# A minibinder interface on Calothrix trigger factor

The target is trigger factor from Calothrix, possibly a single domain of the protein. Its binding site comprises an N-terminal strand and the loop after it, nearby helical surfaces, and a more C-terminal loop and strand.

Target sequence: MSLEQTVQYDSGYDKLPENATPLQKMQYEVGKEFMKGINNSQMNDVLMKYGLTAEKVIRFEVVVNLDQMREPNNAAIPESEMQSALKAIPAEELKLASCCWCWTRNRCVPCNSIC

Starting 69-residue binder: MEMKIIPLLDRVLLIEVRIGDDVFRYLLRIDDKGRLILEPPENAKKPPKVIVEVESKGGKHKITIRVLN

In silico complex, binder last:
């Protein structure tokens, strides 16, 4: 006995869709601020100093540690709707965003882009 | 047997499979290269086998999910 479904799924938002869920909005905002912070920093100078600017040698990731959210000492009182939604995800951690260092642009770019 | 596919986050989908009173939740992730990572549920009962295929074009993904019971 088997069951089959096919879905269409779009990824990698340039703009947040109008119907985005709170989780999707949070992920988008974190990712934007993450890349903005790295690219407004002195990171290029530091990586150049240590010879680490080659294409995709350095990758930055933002990870939410769901197991840590579940620890009793970290419980929020009262628990927000966002925390409840994240805790319900059946994973120990989730990668929210990533970017890879691009030598031609001297900045961090989405890891699936051509450098 | 019923299946729901719920997009949780960009590149993260929840697959719920209901068999009678039992619910099995799988997490499907799509990495930066379009590869699929399927995490099975932490249930006491043996979950059904799930086969996932993806066809990707220009940031659009056609995902086919088949549950074998």
């Amino acid at each position: 006995m088997s069951l089959e479904q096919t879905v269409q799924y779009d990824s990698g938002y340039d703009k947040l869709p109008e119907n985005a869920t709170p989780l999707q909005k949070m992920q988008y905002e974190v990712g934007k601020e993450f890349m903005k912070g790295i690219n407004n920093s002195q990171m290029n100078d530091v990586l150049m100093k240590y010879g680490l600017t080659a294409e995709k040698v350095i990758r930055f990731e933002v990870v939410v540690n769901l197991d840590q959210m579940r620890e009793p000492n970290n419980a929020a009182i009262p628990e927000s709707e966002m925390q409840s939604a994240l805790k319900a995800i059946p994973a120990e951690e989730l990668k929210l965003a990533s970017c890879c260092w691009c030598w031609t642009r001297n900045r961090c770019v989405p890891c699936n882009s051509i450098c | 047997m019923e299946m729901k596919i719920i997009p949780l986050l960009d590149r993260v989908l929840l697959i719920e499979v209901r068999i009678g009173d039992d619910v099995f939740r799988y997490l499907l992730r799509i990495d930066d290269k379009g590869r699929l990572i399927l995490e099975p549920p932490e249930n006491a009962k043996k979950p059904p086998k799930v086969i996932v295929e993806v066809e990707s074009k220009g940031g659009k993904h056609k995902i086919t999910i088949r549950v074998l019971n």

All structures and outcomes here come from structure prediction, and none has been tested experimentally. In each round a script mutates the template, the best binder so far, and the variant is compared with it.

## The binder's sheet and its edge strands

Round 1, L27N/R29L/N69Q, is disfavored by the calculation and yields no reliable complex. In the template, binder Leu27 packs against target Ile89 and Pro90, Arg29 hydrogen-bonds to the backbone of target Glu93, and Asn69 pairs with target Met1. A polar asparagine probably suits the nonpolar patch poorly, although the three effects cannot be separated.

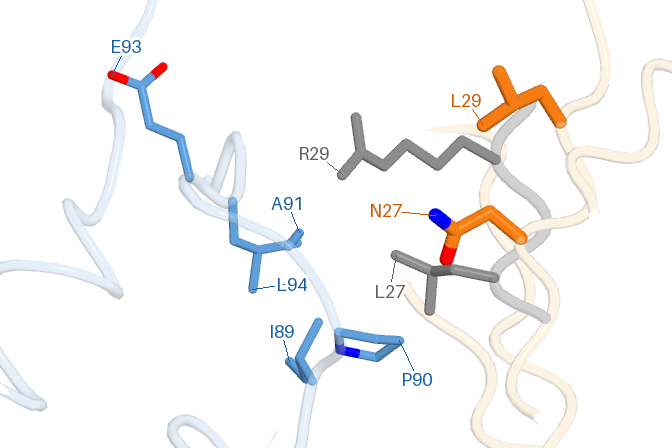
L27N and R29L near target Ile89, Pro90 and Glu93, with old side chains gray, new ones orange and target residues blue. In every panel, a dashed line is a polar contact in that particular model; the text counts only contacts that most of the models share.

With R25I/E42K in round 2, predicted affinity is higher, and this variant becomes the template. On the binder's third strand, Ile25 packs against target Ala88 and Pro90, where arginine only grazed the proline. In a binder loop, Lys42 removes a likely repulsion from target Glu92 and packs against target Pro90 and Arg70, despite sharing the arginine's charge. Either mutation could be responsible.

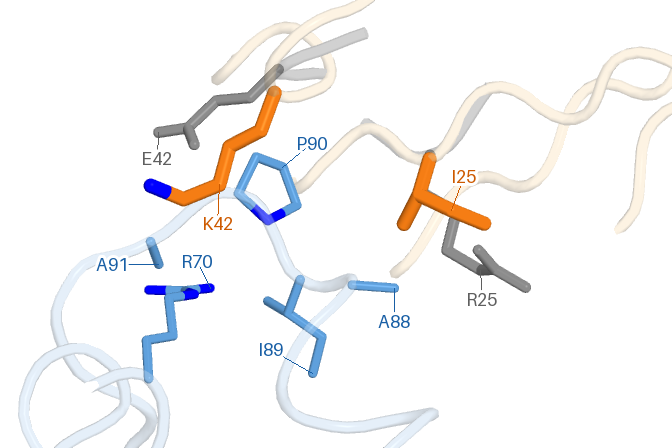
E42K and R25I near target Arg70, Ala88 and Pro90, with the old binder laid onto the new pose.

Round 3 introduces M3F, which is expected to give a weaker binder. On the binder's first strand, phenylalanine keeps methionine's packing against target Leu3, Glu4 and Gln5 and its backbone hydrogen bond. Binder Met1 and Ile63, however, lose packing against target Ser2 and Val7, so the rigid ring may unsettle its surroundings.

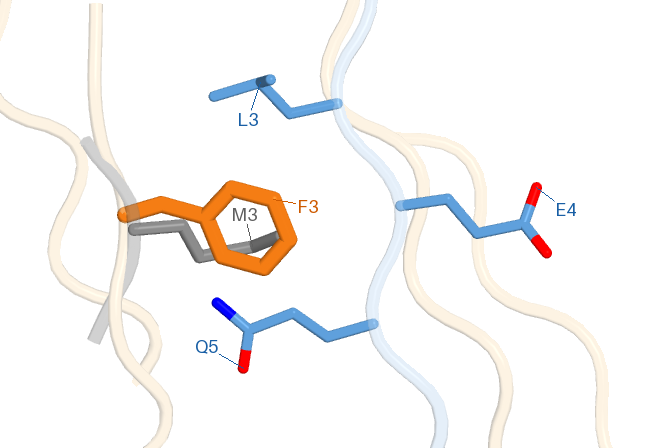
M3F beside target Leu3, Glu4 and Gln5, with the old binder laid onto the new pose.

I5N/P41I, in round 4, is predicted to be severely damaging, leaving no credible binding mode. Binder Ile5 had rested on target Gln5 and Val7, while Pro41 lay at the fringe of target Pro90. Asparagine may forfeit nonpolar packing, and removing the proline may loosen its loop.

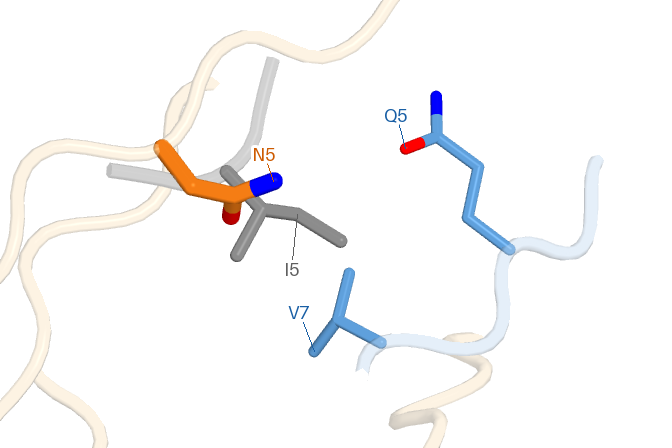
I5N near target Gln5 and Val7, with the variant laid onto the earlier pose.

In round 5, K62R is predicted to be tolerated without benefit, and the template stands. Position 62 lies on the binder's sixth strand, which pairs with the target's N-terminal strand. Arginine, similarly long and positive, packs against target Thr6 as lysine does.

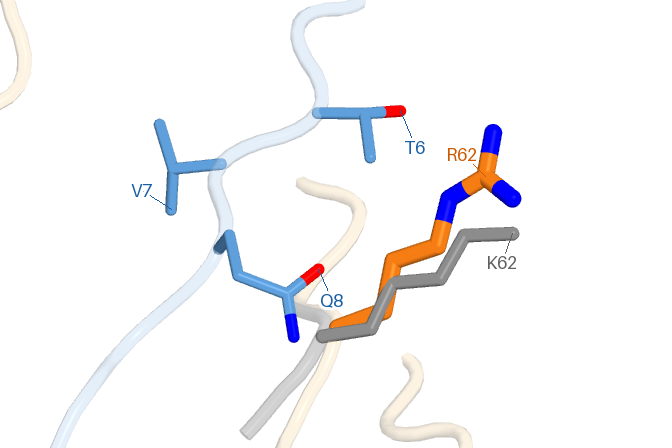
K62R beside target Thr6, Val7 and Gln8.

Predicted affinity is lower for K62S in round 6. Serine makes only glancing contact with target Thr6, Val7 and Gln8, and binder Pro7 and Leu8 lose contacts with target Tyr9. Together with the arginine result, this suggests that position 62 needs enough length to reach across the paired strands.

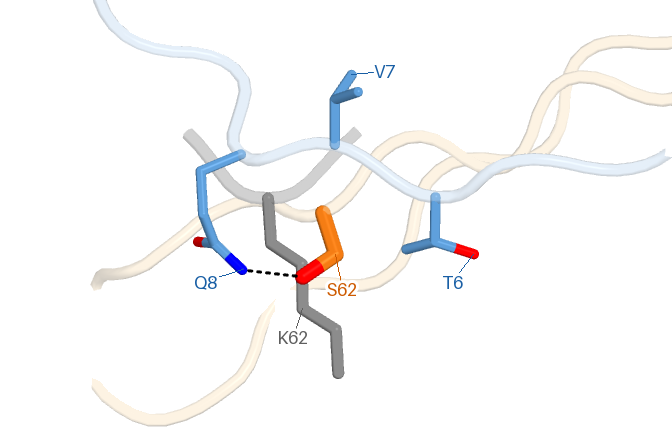
K62S beside target Thr6, Val7 and Gln8.

## The target's Pro90 loop and N-terminal strand

The calculation favors E39K in round 7, and it joins the template. On the binder's fourth strand, lysine retains glutamate's packing against target Pro90 and adds a salt bridge to target Glu92. As this mutation is made alone, the gain belongs to it, plausibly because the charge now complements the nearby acid.

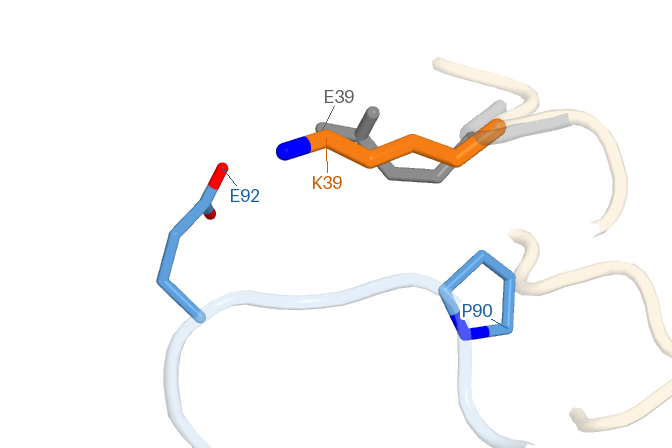
E39K beside target Pro90 and Glu92.

Round 8 applies K62R to this template, and predicted affinity is again essentially unchanged. Both side chains lie against target Thr6 and Gln8, and lysine stays.

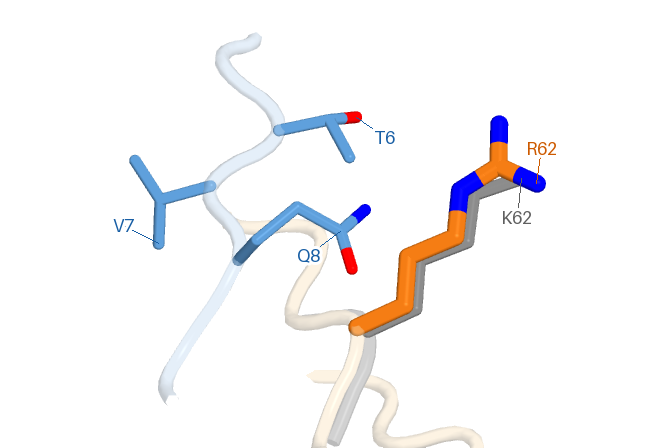
K62R alongside target Thr6, Val7 and Gln8.

I65M is disfavored by the calculation in round 9. This sixth-strand position keeps its backbone pairing with target Gln5, so the contacts do not explain the decline. Isoleucine's β-branching may support the strand better than flexible methionine does.

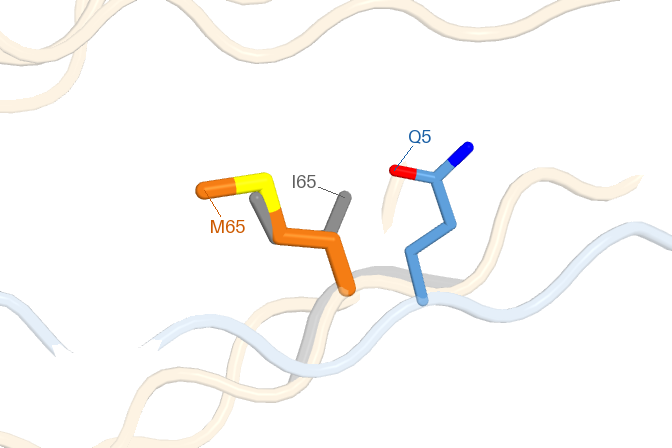
I65M beside target Gln5.

Round 10 combines L13P/I25V/G59F and is expected to give a far weaker binder, for which no dependable pose emerges. Binder Leu13 had packed against target Tyr9, whereas Ile25 and Gly59 only skirted the target's Pro90 and Ser11 regions, respectively. Proline removes a backbone hydrogen-bond donor from the second strand, and phenylalanine may strain a loop conformation available to glycine. Either could disturb the fold.

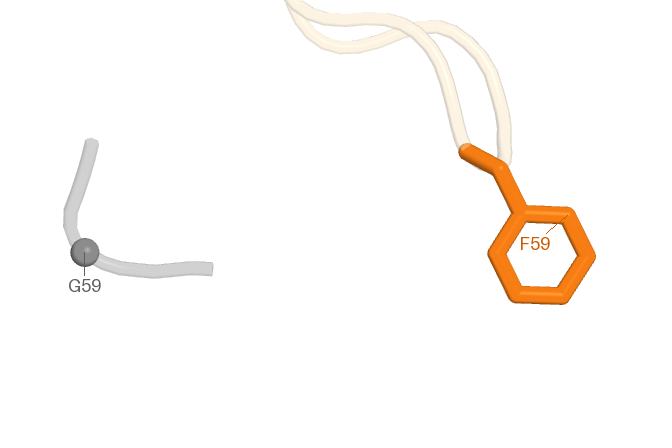
G59F, with the variant laid onto the earlier pose and no target residue close enough to be drawn.

## The binder loop beside target Tyr9

D10Q/V12A/K62R is predicted to be advantageous in round 11, and all three mutations are carried forward. In the loop after the binder's first strand, Gln10 gives up aspartate's salt bridge to target Lys95, but hydrogen-bonds to target Asp14 and Ser98 and packs along target Lys95, Leu96 and Ala97. Binder Ala12 makes a backbone hydrogen bond to target Tyr9, which valine only brushed. Arg62 keeps lysine's contacts and was neutral alone, so the gain probably arises at position 10, 12 or both. A longer, uncharged amide may fit better beside an acid, and a smaller side chain may let the backbone approach.

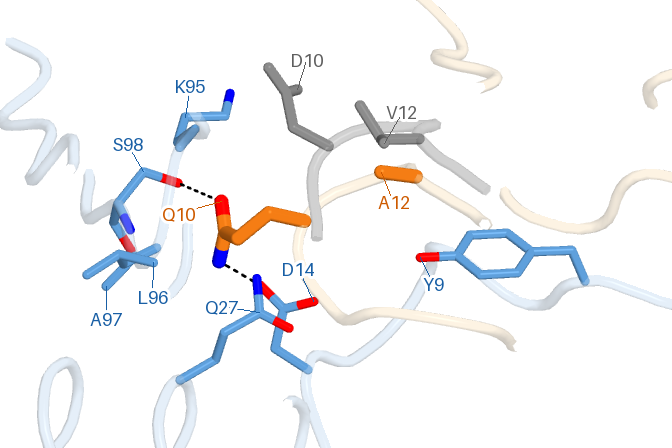
D10Q and V12A among target Tyr9, Asp14 and Lys95 to Ser98.

Predicted affinity falls sharply with I6S/A12W in round 12, and the complex cannot be modelled with confidence. Binder Ile6 had only marginal contact with target Thr21, while Ala12 was bonded to target Tyr9. Tryptophan may crowd this close approach, though serine could also weaken the first strand.

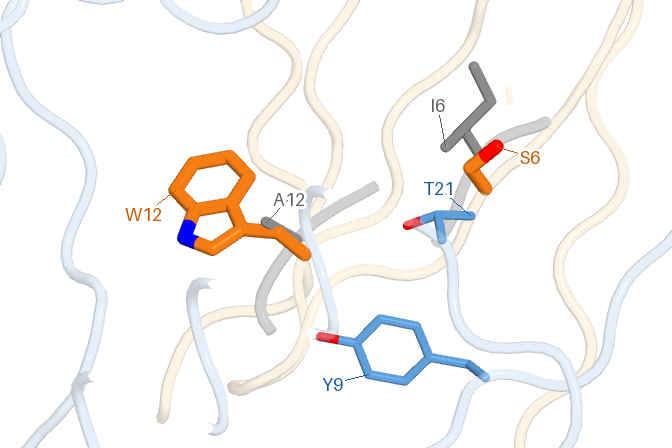
A12W and I6S near target Tyr9 and Thr21.

Round 13, L9D/P41L/K60R, is strongly disfavored and also lacks a trustworthy pose. Binder Leu9 had nestled against the target helix at Gln24, Gln27 and Tyr28, with a backbone hydrogen bond to Gln27; Pro41 and Lys60 were peripheral. Burying a carboxylate against the helix would be costly, although the other mutations may contribute.

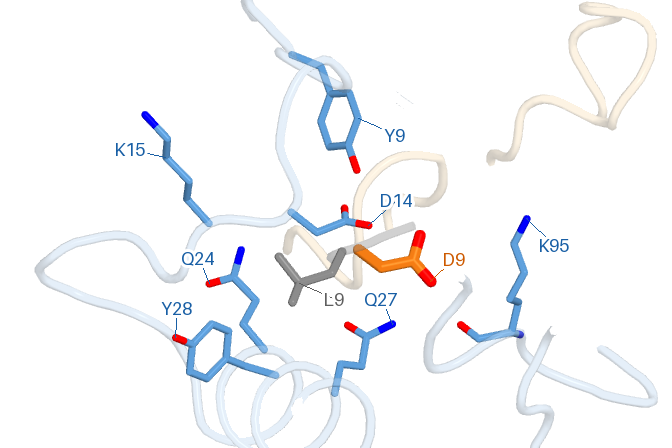
L9D near target Gln24, Gln27 and Tyr28, with the variant laid onto the earlier pose.

The reversion I25R in round 14 is predicted to be neutral, so isoleucine remains. Arginine packs against target Ala88, which isoleucine now scarcely reaches. Position 25 thus appears permissive, hinting that E42K mattered more in round 2, although the template has since changed.

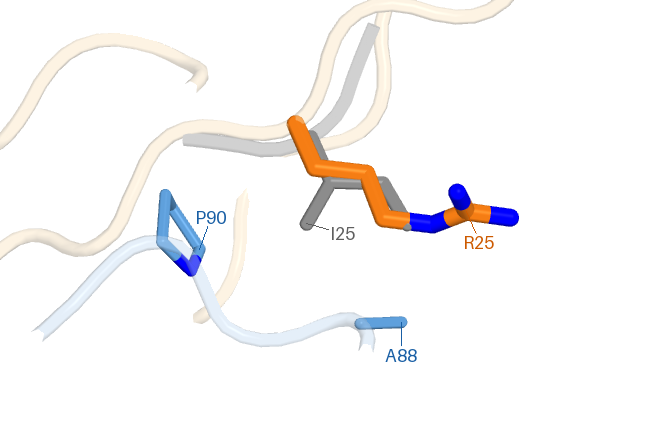
I25R beside target Ala88 and Pro90.

L8I/L9F, in round 15, is expected to make a much weaker binder. Binder Ile8 keeps leucine's contact with target Leu23, but loses the packing on target Leu94 and the backbone bond to target Tyr9. Binder Phe9 stays against target Gln27 but exchanges Gln24 and Tyr28 for Leu94 and Leu96, while binder Gln10 loses packing on target Lys95 and Leu96. Both replacements are hydrophobic, so shape seems to matter in this loop.

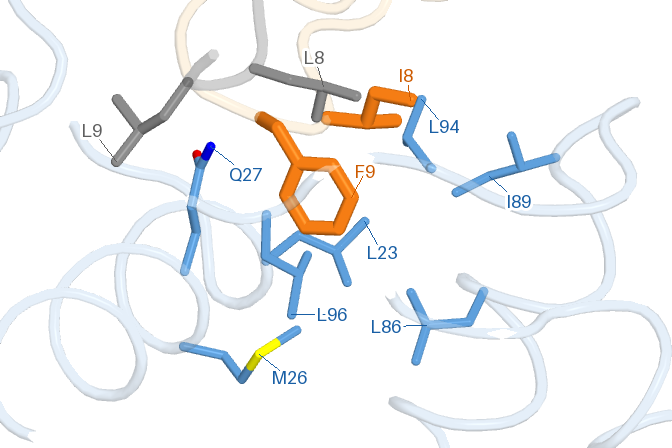
L9F and L8I among target Leu23, Gln27, Leu94 and Leu96.

In round 16, A12L/D32A is predicted to be highly damaging. Binder Leu12 loses the backbone bond to target Tyr9, and binder Pro7 and Leu8 also lose contacts with that tyrosine. In another binder loop, Ala32 trades aspartate's salt bridge with target Arg59 for packing on target Cys111. The result is consistent with limited room at position 12, but the lost charge pair could explain it too.

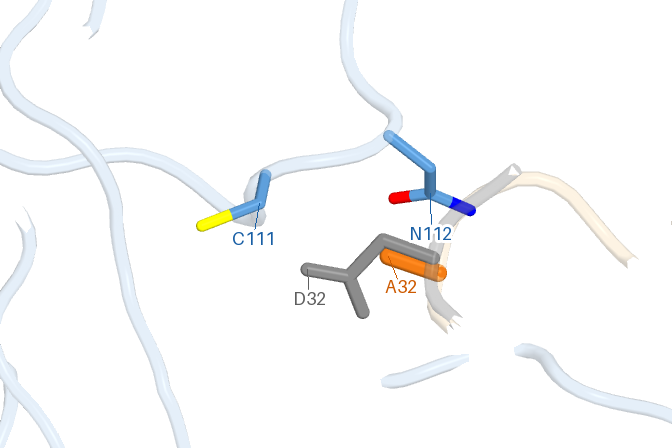
D32A near target Cys111 and Asn112, with the old binder laid onto the new pose.

## Charged positions and the chain termini

The calculation heavily disfavors Y26E/R66Y/L68A/N69S in round 17 and finds no convincing complex. In the template, binder Arg66 forms a salt bridge with target Glu4 and Asn69 pairs with target Met1, while Tyr26 and Leu68 have little target contact. Losing the salt bridge may weaken the strand pairing, but no single mutation can be blamed.

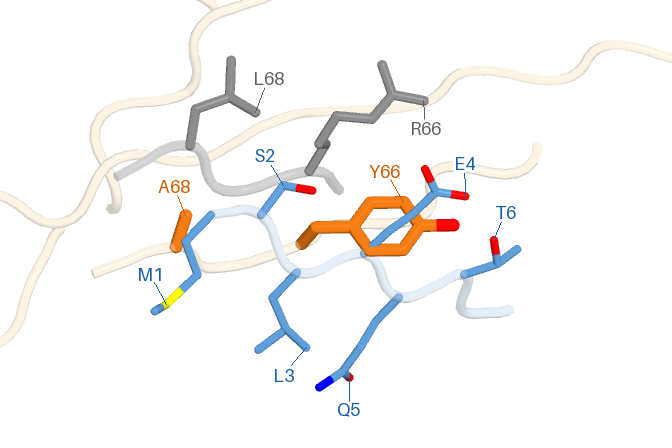
R66Y and L68A along target Met1 to Thr6, with the variant laid onto the earlier pose.

Round 18 restores two starting residues with Q10D/K39E, and predicted affinity is much lower. Binder Asp10 still contacts target Lys95 and Ser98, but not target Asp14, Leu96 or Ala97. Binder Glu39 keeps its packing on target Pro90 and loses the salt bridge to target Glu92. Each reversion puts an acid near a target acid, a plausible cost in line with rounds 7 and 11.

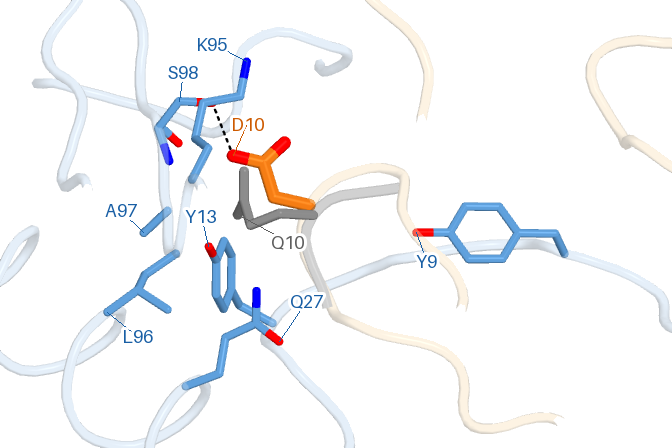
Q10D among target Tyr9, Lys95, Leu96, Ala97 and Ser98.

M3L/R29E/D32E/L68E, in round 19, is expected to give a stronger binder and becomes the template. Binder Leu3 keeps methionine's contacts with target Leu3 and Gln5, though not Glu4, and binder Glu32 preserves the salt bridge to target Arg59. Positions 29 and 68 have little or no target contact before or after. Binder Leu13 and Ile30 gain packing on target Tyr9, which may help, yet the Lys39 salt bridge disappears. The contacts do not identify which mutation supplies the gain.

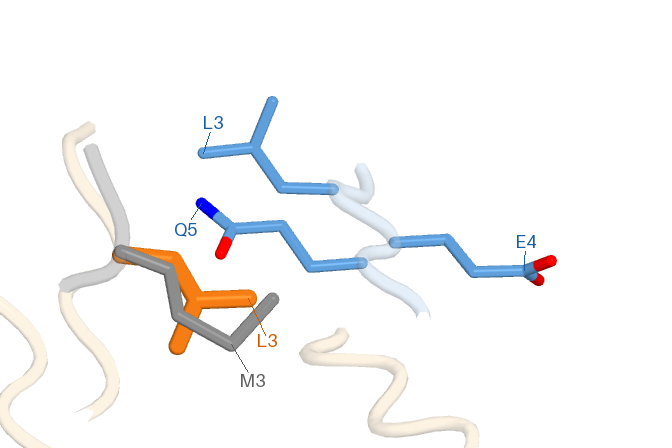
M3L beside target Leu3, Glu4 and Gln5.

## What the target asks of a binder

The round 19 design is the best overall, with a confidently modelled interface and a predicted affinity far above that of the start. It carries M3L/D10Q/V12A/R25I/R29E/D32E/E39K/E42K/K62R/L68E.

Final sequence: MELKIIPLLQRALLIEVRIGDDVFIYLLEIDEKGRLILKPPKNAKKPPKVIVEVESKGGKHRITIRVEN

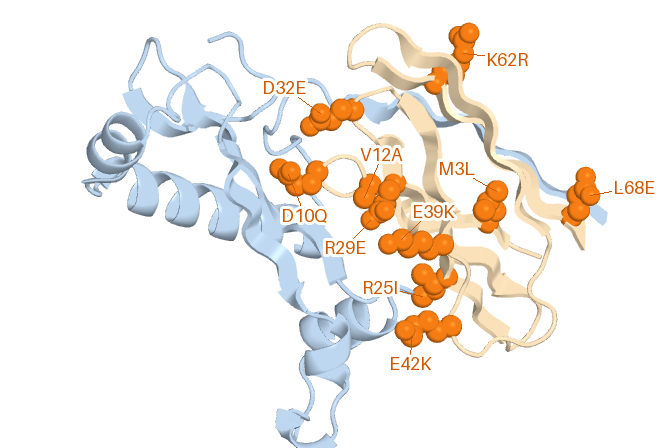
The final complex, with the target pale blue, the binder pale orange and side chains that differ from the start as orange spheres.

The predictions favor a binder that pairs with the target's N-terminal strand, here through the backbone of binder residues 59 to 69. Along this edge they prefer isoleucine to methionine at 65 and a long side chain, lysine or arginine, at 62. On the binder's first strand, leucine or methionine at 3 appears preferable to an aromatic ring.

Target Tyr9 is the modelled hub, contacted by binder Pro7, Leu13, Ile30 and His61 and by the backbone of residues 8, 11 and 12. The favored arrangement there has leucines at 8 and 9, glutamine at 10 and a small residue at 12, although these preferences come from combined mutations. With the same caveat, the predictions support nonpolar binder residues at 5 and 27, against target Val7 and the Ile89–Pro90 patch, an acid at 32 facing target Arg59, and arginine at 66 beside target Glu4. Lysine is favored at 39, and probably at 42, while position 25 accepts isoleucine or arginine.

The clearest things to avoid in the predictions are an acid at binder position 39, serine at 62, phenylalanine at 3 and methionine at 65. Less certainly, they warn against acids at 9, 10 and 42, bulk at 12, proline within a strand, and replacing binder Pro41 or Gly59.